# Designing a minibinder against a bacterial SMI1/KNR4 family protein

A protein surface that mixes carboxylates, hydrophobic side chains and exposed backbone poses a problem of compensation. Each polar group that a binder covers loses contact with water and needs a new partner, while nonpolar patches call for side chains of complementary shape. The site considered here, on a bacterial SMI1/KNR4 family protein, presents all three kinds of group.

Target sequence: MKANLRKLVEIGSHHLGPDGARFPEDIVHMAGALHKELEELLALKNGFFVFESALHIFPLGPASEGYDLGPWNSNDLWRAEYGDMAVGSLFFAEDIFGEQFCLREGRVWRFDPETGEYERVATNLEGWARRILQNYEEETGYPLAHAWQETHGRLPLRERLLPKMPFVLGGEYNVENLYAQDAVKGMKSRAYLARQIRDLPDGAQIQFEITDD

Starting sequence of the 93-residue minibinder: MLLVAVARFLARARELLRERGIGARVLMEPGRDEDGYRAVTLDFDFPDGSTATVLFRATDADGLDVEVEHVSSDDPEKLEIMERAVEEVRRRL

A model of the two together, with the target as the first chain:
Amino acid sequence: MKANLRKLVEIGSHHLGPDGARFPEDIVHMAGALHKELEELLALKNGFFVFESALHIFPLGPASEGYDLGPWNSNDLWRAEYGDMAVGSLFFAEDIFGEQFCLREGRVWRFDPETGEYERVATNLEGWARRILQNYEEETGYPLAHAWQETHGRLPLRERLLPKMPFVLGGEYNVENLYAQDAVKGMKSRAYLARQIRDLPDGAQIQFEITDD
Amino acid sequence: MLLVAVARFLARARELLRERGIGARVLMEPGRDEDGYRAVTLDFDFPDGSTATVLFRATDADGLDVEVEHVSSDDPEKLEIMERAVEEVRRRL
């Protein structure tokens, strides 16, 4: 029994996609060694939100709200904009900022959209669920999701909160530096940033200010 | 992980500087070490003329493992701030 995955499902929203959806072969192939674990998760609940929209698990099949797992991982929305940085990953979930959780090389990773960089998260989905539940505020951005929605109203479910000033360039983690944007547009704009930073020559210099207020 | 670590450091450093009403000009310089691994130097210039430097390095080719190699300042208060922000990043590395 996978207790942490079941707990995450239990506290999540209503399912977003149809019961009994079949995984297409291309999604199974992209998910790799962990495909059965992802199939099991979506069989328990096919796509859902947790922590006031701060965590989003993509559904398989037509989504009633938001984006569907298949198109999300196709080259038609945003993935192609990242070039080689996104190759070999199946993106299955995201936090409030649109940082992605993905299956890659038989493990679970976090993908930073501003830089195209990966962070180790867990060796399997149960471990990923444990890490989320143990520290959901940091892992999902829940405090900012909550604070932003208190002042701006409910975040539309296909949108994420993006920094006006990118975090990698010193942008603040506060409501004032956040705006709501369509998730696909948000990934595309940050893919451009990721490519620009990655292509900088050694010794290039980026200057910015930290204000005293 | 390299740039992610830099972003986390900047977020914490900004909080600590704001608590004291201190602004700064920051110069970020990506580069590589002698082994070809990626690195980032952050140089801070403060209005009172003091400075600080923090150096992040990848310790593997893919940038999955990162260390803070250098923290310095000619001002004890700024050094304390930089060291506190570095410790927050190290807790998460």
């Amino acid at each position: 029994m996978k207790a942490n995955l079941r707990k995450l499902v239990e506290i999540g929203s209503h399912h977003l996609g149809p019961d009994g959806a079949r995984f297409p072969e291309d999604i199974v192939h992209m998910a790799g060694a962990l495909h059965k674990e992802l199939e099991e998760l979506l069989a328990l609940k096919n796509g859902f939100f947790v922590f006031e929209s701060a965590l989003h698990i993509f559904p398989l099949g037509p989504a009633s709200e938001g984006y569907d797992l298949g198109p999300w991982n196709s080259n038609d929305l945003w993935r192609a904009e990242y070039g080689d940085m996104a190759v070999g990953s199946l993106f299955f979930a995201e936090d409030i900022f649109g940082e992605q959780f993905c299956l890659r090389e038989g493990r679970v990773w976090r993908f930073d959209p501003e830089t195209g960089e990966y962070e180790r998260v867990a060796t399997n989905l149960e471990g990923w669920a444990r890490r989320i539940l143990q520290n959901y505020e940091e892992e999902t951005g829940y405090p900012l999701a909550h604070a932003w929605q208190e002042t701006h109203g409910r975040l539309p479910l296909r949108e994420r909160l993006l920094p006006k000033m990118p975090f990698v360039l010193g942008g603040e983690y506060n409501v004032e530096n956040l705006y709501a944007q369509d998730a696909v547009k948000g990934m595309k704009s940050r893919a451009y940033l990721a490519r620009q930073i990655r292509d900088l020559p050694d010794g290039a210099q980026i200057q910015f200010e930290i204000t005293d207020d | 992980m390299l740039l992610v670590a830099v972003a986390r450091f900047l977020a914490r450093a900004r909080e600590l500087l704001r608590e004291r009403g201190i602004g700064a000009r920051v110069l970020m310089e990506p580069g590589r070490d002698e082994d070809g691994y990626r690195a980032v130097t952050l140089d801070f210039d403060f209005p009172d003329g003091s400075t600080a430097t923090v150096l992040f390095r990848a310790t593997d080719a893919d940038g999955l493992d990162v260390e803070v190699e250098h923290v310095s300042s000619d001002d004890p208060e700024k050094l304390e701030i930089m060291e506190r922000a570095v410790e927050e990043v190290r807790r998460r590395l």

The binder's first helix runs across the target from around Glu117 to Glu172, and its first strand pairs with the target segment from Gly203 to Ile210. Each design makes one change to the template, meaning the best sequence so far, and is compared with it. All structures and outcomes are computed predictions, not laboratory measurements.

## The first helix and its neighbouring strand

The first design carries Arg14Phe, and the modelled interaction gets far weaker. In the template, this arginine of the first helix forms a salt bridge with target Glu172, hydrogen bonds to the backbone of Gly170, and lies against Ile210. Phenylalanine offers nonpolar surface but can replace neither polar bond, which probably accounts for the loss. The variant has no reliably placed complex to inspect.

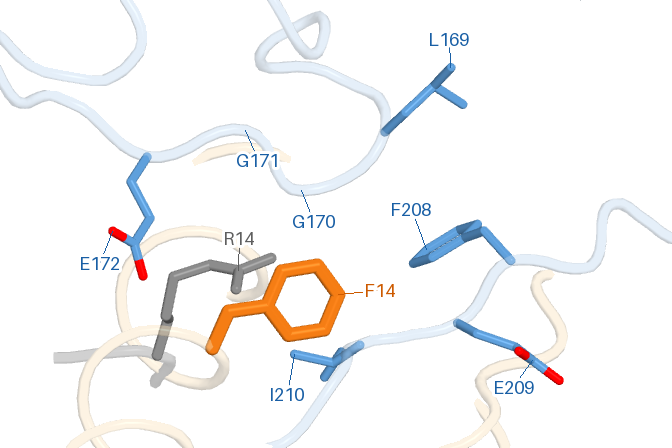
Arg14Phe near target Gly170, Glu172 and Ile210, with the old side chain gray, the new one orange and the target's residues blue. Only one of the repeated predictions is pictured each time, with dashes for its possible hydrogen bonds; the text goes by what most predictions agree on, which may be fewer bonds.

Leu3Ala also weakens the modelled interaction greatly, leaving the binder's position uncertain. Near the start of the helix, binder Leu3 rests against target Thr115, Glu117 and Val168, and its backbone hydrogen bonds to Glu117. Alanine retains the backbone, so the likely cost is the missing side-chain packing.

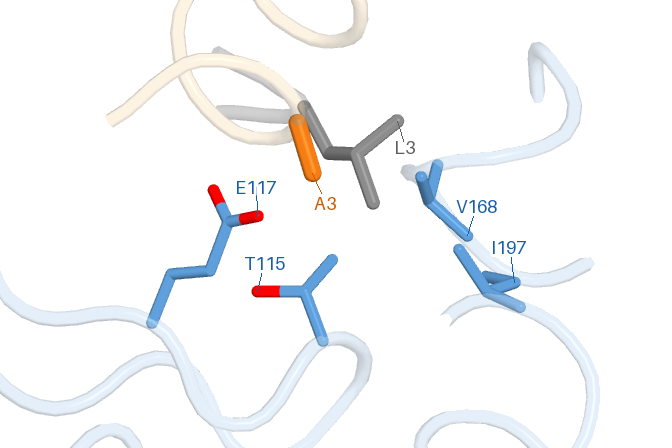
Leu3Ala beside target Thr115, Glu117 and Val168.

With Leu3Ile, the modelled interaction is again much weaker, and no dependable arrangement emerges. Isoleucine matches leucine in size and hydrophobicity but branches closer to the backbone. The surface formed by target Thr115, Glu117 and Val168 therefore appears to require a particular shape as well as nonpolar bulk.

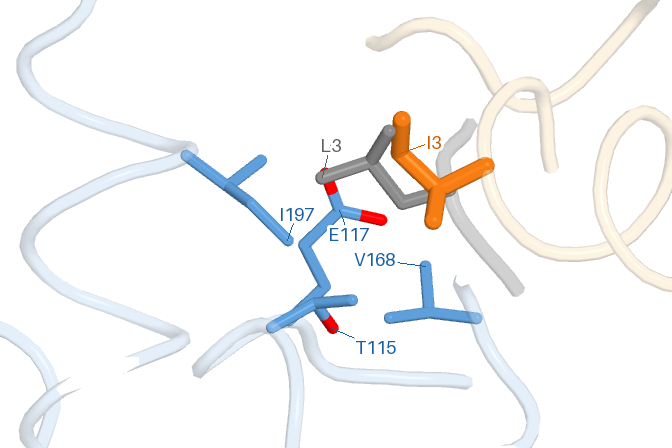
Leu3Ile with target Thr115, Glu117, Val168 and Ile197.

Further along the helix, Arg8Trp makes the modelled interaction weaker. Binder Arg8 forms a salt bridge with target Glu119, whereas tryptophan merely lies against that residue. A distant salt bridge between binder Arg92 and target Glu138 also disappears. The lost charge pairing is a plausible cause, although the two effects cannot be separated.

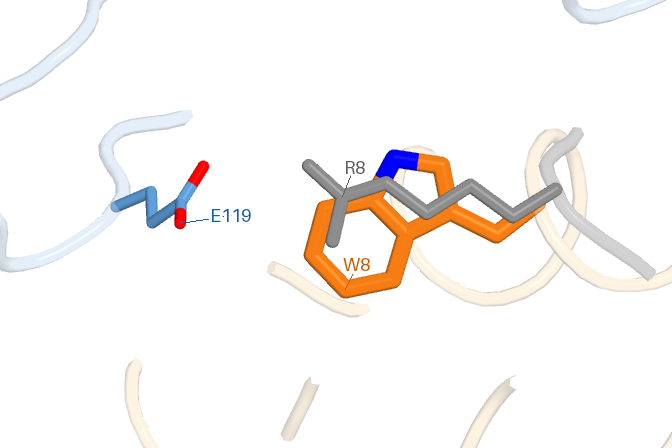
Arg8Trp next to target Glu119.

The modelled interaction also weakens with Met28Leu, in the binder's first strand. Both residues pair with the backbone of target Ile206 and pack against Ile206 and Phe208, so the contacts do not explain the difference. Methionine's flexible, unbranched chain may simply fit better.

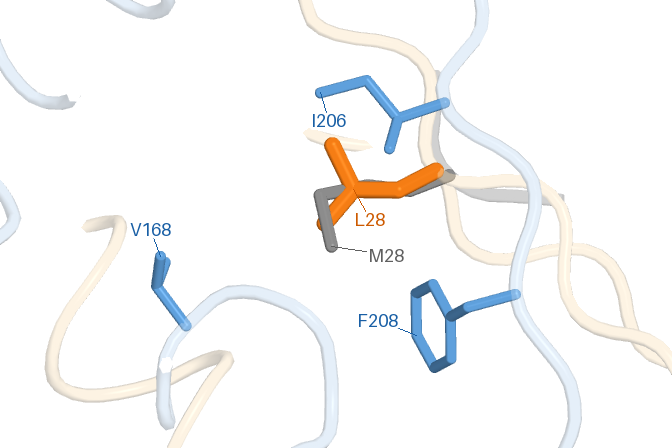
Met28Leu among target Val168, Ile206 and Phe208.

Back in the helix, Leu3Asn gives a far weaker modelled interaction, without a trustworthy placement of the binder. Asparagine branches at the same carbon as leucine but would bring a polar amide toward target Val168. Together, the substitutions at this position suggest that leucine's size, shape and hydrophobicity all matter.

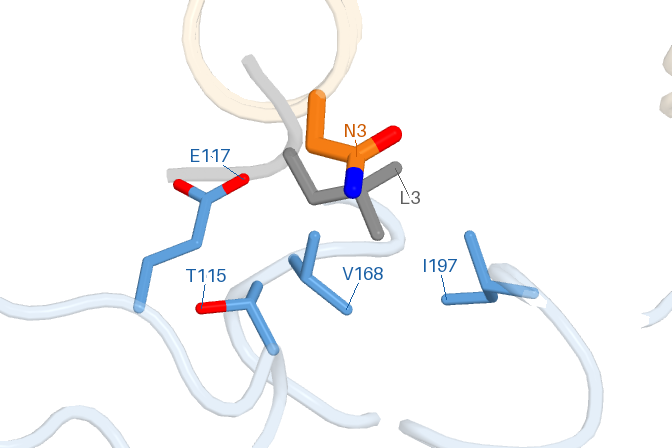
Leu3Asn alongside target Thr115, Glu117 and Val168.

## Side chains at positions 30 and 4

Pro30Ser leaves the modelled interaction essentially unchanged. Binder Pro30, in the first strand, makes a backbone hydrogen bond with target Gly203. Serine, which has the backbone NH that proline lacks, keeps this bond and adds one with Ala204. Meanwhile, binder Met28 loses its packing against target Ile206, perhaps offsetting the gain. The starting sequence remains the template.

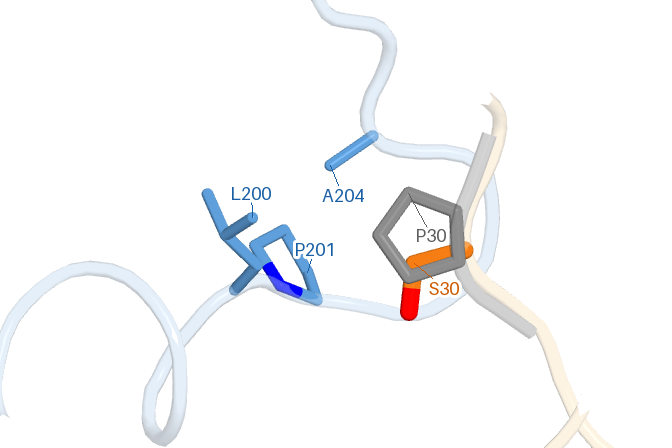
Pro30Ser near target Leu200, Pro201 and Ala204.

Val4Ile makes the modelled interaction stronger. In the first helix, binder Val4 touches target Asp112 and hydrogen bonds through its backbone to Glu117. Isoleucine preserves both contacts and also packs against Glu117 and Tyr118. Its extra carbon probably fills spare room without disturbing the backbone bond. This design becomes the template.

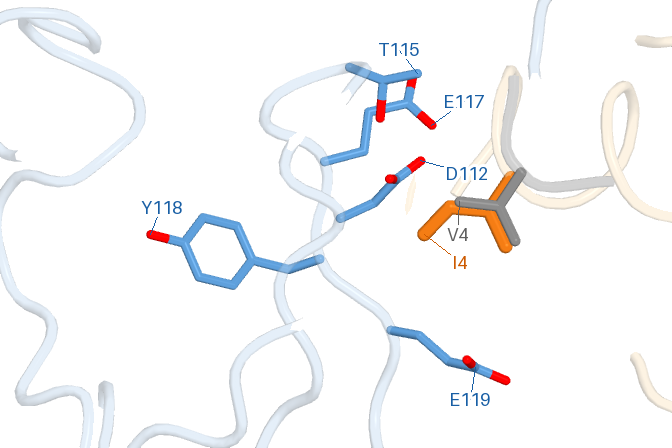
Val4Ile with target Asp112, Glu117 and Tyr118.

On that template, Pro30Phe strengthens the modelled interaction further. Proline here touches target Leu200 and bonds to the backbone of Gly203. Phenylalanine keeps these contacts, extends its packing to Ile197 and Ile206, and adds the backbone bond with Ala204. Because serine gained that same bond without net benefit, the ring's hydrophobic packing is the likelier source of improvement. The template now carries Val4Ile/Pro30Phe.

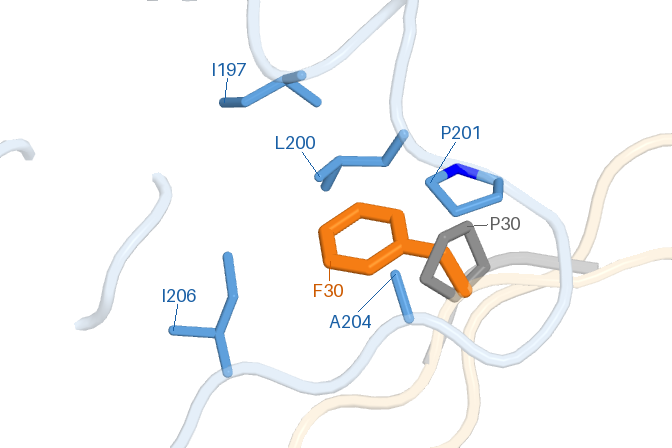
Pro30Phe among target Ile197, Leu200, Ala204 and Ile206.

## Around the rim of the interface

Glu29Asp makes little difference to the modelled interaction. In the first strand, binder Glu29 touches target Gly203 and Gln205 and hydrogen bonds to the latter. The shorter aspartate gives up Gly203 but retains both contacts with Gln205, suggesting that the extra reach contributes little.

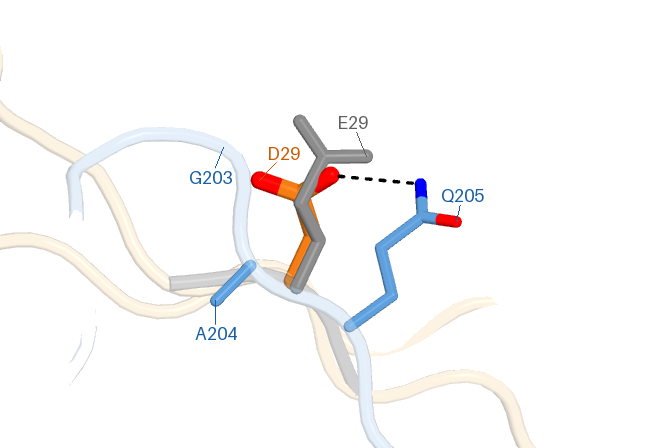
Glu29Asp beside target Gly203 and Gln205.

With Leu2Lys, the modelled interaction gets much weaker. Binder Leu2, at the start of the helix, hydrogen bonds through its backbone to target Glu117, whereas lysine only grazes Glu117 and Tyr118. Neighbouring packing is lost too: binder Met1 from target Glu119, Leu3 from Glu117, and Ile4 from Asp112. A positive charge might seem suited to this acidic patch, but the change appears to unsettle the whole end of the helix.

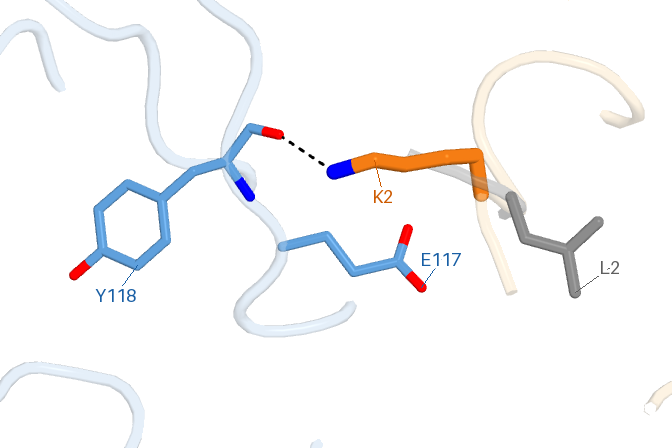
Leu2Lys near target Glu117 and Tyr118.

The modelled interaction holds steady with Gly21Arg, in the loop after the first helix. Glycine and arginine alike barely reach target Asp212. No salt bridge forms, so the added charge presumably faces mostly water.

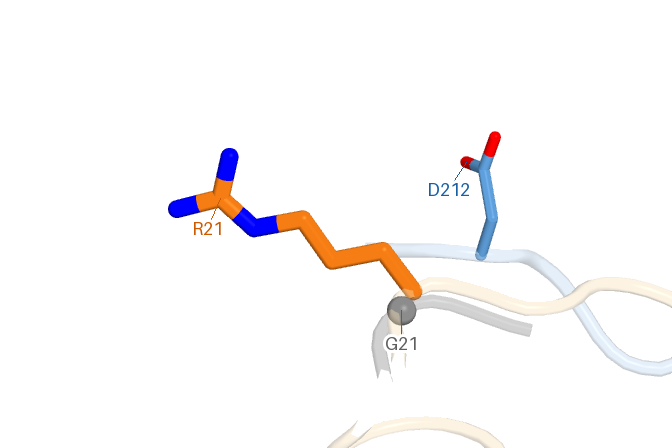
Gly21Arg near target Asp212.

Arg18Lys, late in the first helix, has no appreciable effect on the modelled interaction. Arginine pairs with target Glu172 and touches Asp213. Lysine keeps those contacts and forms a salt bridge with Asp213 as well. Either cation seems adequate, and the extra ion pair may be worth little where water competes for the charges.

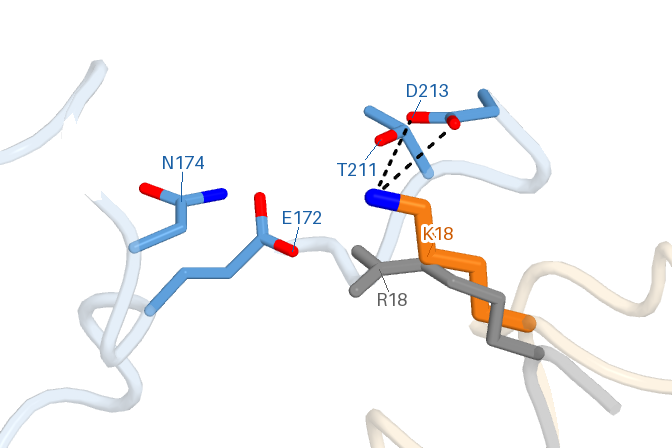
Arg18Lys with target Glu172 and Asp213.

After Arg32Thr, in the first strand, the modelled interaction is about as strong as before. Arginine packs against target Asp202 and forms a salt bridge with it, while threonine substitutes a hydrogen bond. A neutral polar partner appears sufficient here.

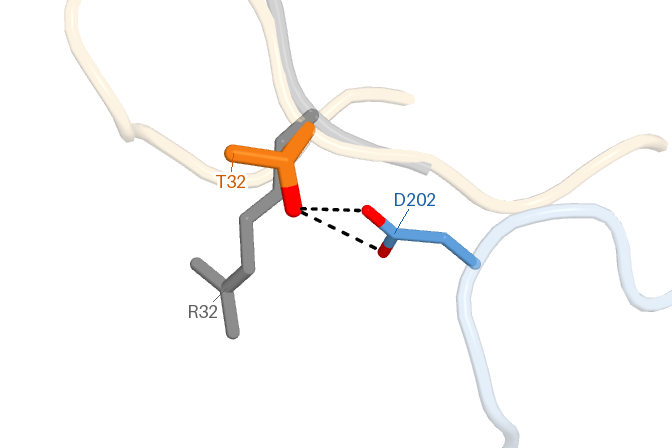
Arg32Thr next to target Asp202.

Ala7Lys, in the first helix, leaves the modelled interaction much as it was. Alanine scarcely touches target Phe167 and Val168, whereas lysine packs against both and forms salt bridges with Asp112 and Glu114. Elsewhere, binder Phe30 loses contact with target Ile197, and binder Arg92 no longer packs on Glu138. These losses, or the cost of stripping water from the charges, may cancel the local gains.

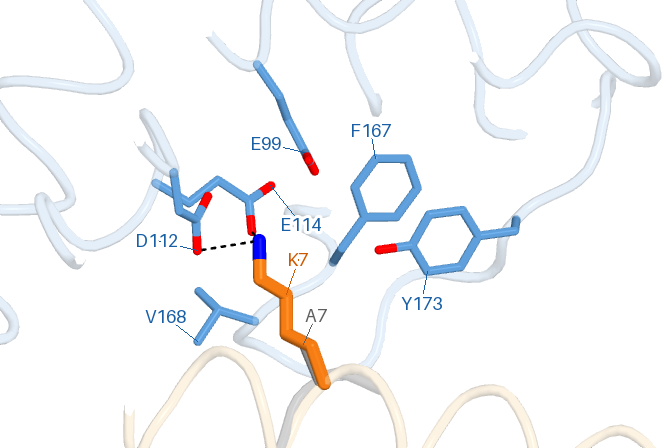
Ala7Lys among target Asp112, Glu114, Phe167 and Val168.

Glu29Arg reverses a charge in the first strand, yet the modelled interaction hardly shifts. Arginine still lies against target Gln205 but loses the hydrogen bond to it and the contact with Gly203. Since glutamate, aspartate and arginine perform alike, neither charge nor that bond seems important at this position.

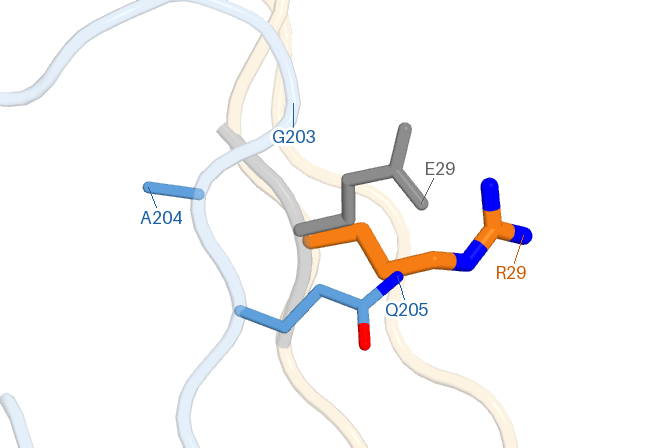
Glu29Arg beside target Gly203 and Gln205.

## The interface as a whole

The best design carries Val4Ile/Pro30Phe. Its modelled interaction is far stronger than that of the starting sequence, and its interface is predicted with confidence. In this final model, binder Ile4 packs against target Asp112 and Glu117, although the earlier contact with Tyr118 is absent.

Final sequence: MLLIAVARFLARARELLRERGIGARVLMEFGRDEDGYRAVTLDFDFPDGSTATVLFRATDADGLDVEVEHVSSDDPEKLEIMERAVEEVRRRL

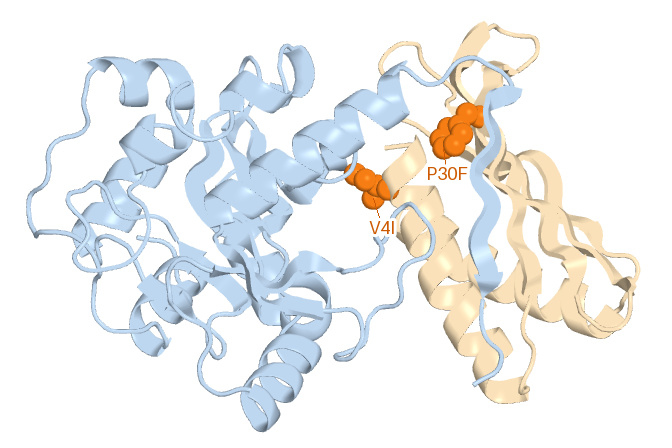
The whole final complex, with the target pale blue, the binder pale orange and the changed side chains, Val4Ile/Pro30Phe, as orange spheres.

The predictions favor a binder whose first helix begins with its backbone hydrogen bonded to target Glu117, with leucine at positions 2 and 3 and isoleucine at position 4. Further along, they favor arginine at position 8 for target Glu119, and at position 14 for Glu172 and the Gly170 backbone. The first strand pairs with the target's backbone, with Met28 against target Phe208 and Phe30 reaching the hydrophobic patch of Ile197, Leu200 and Ile206.

The changes to avoid, on these predictions, are aromatic replacements for Arg8 or Arg14, lysine at position 2, leucine at position 28, and smaller, differently branched or polar residues at position 3. Binder positions 7, 18, 21, 29 and 32 tolerate the changes tried, but extra salt bridges there bring no computed gain. Improvement in the models comes from larger hydrophobic side chains where the target has room for them, with the key polar contacts left intact.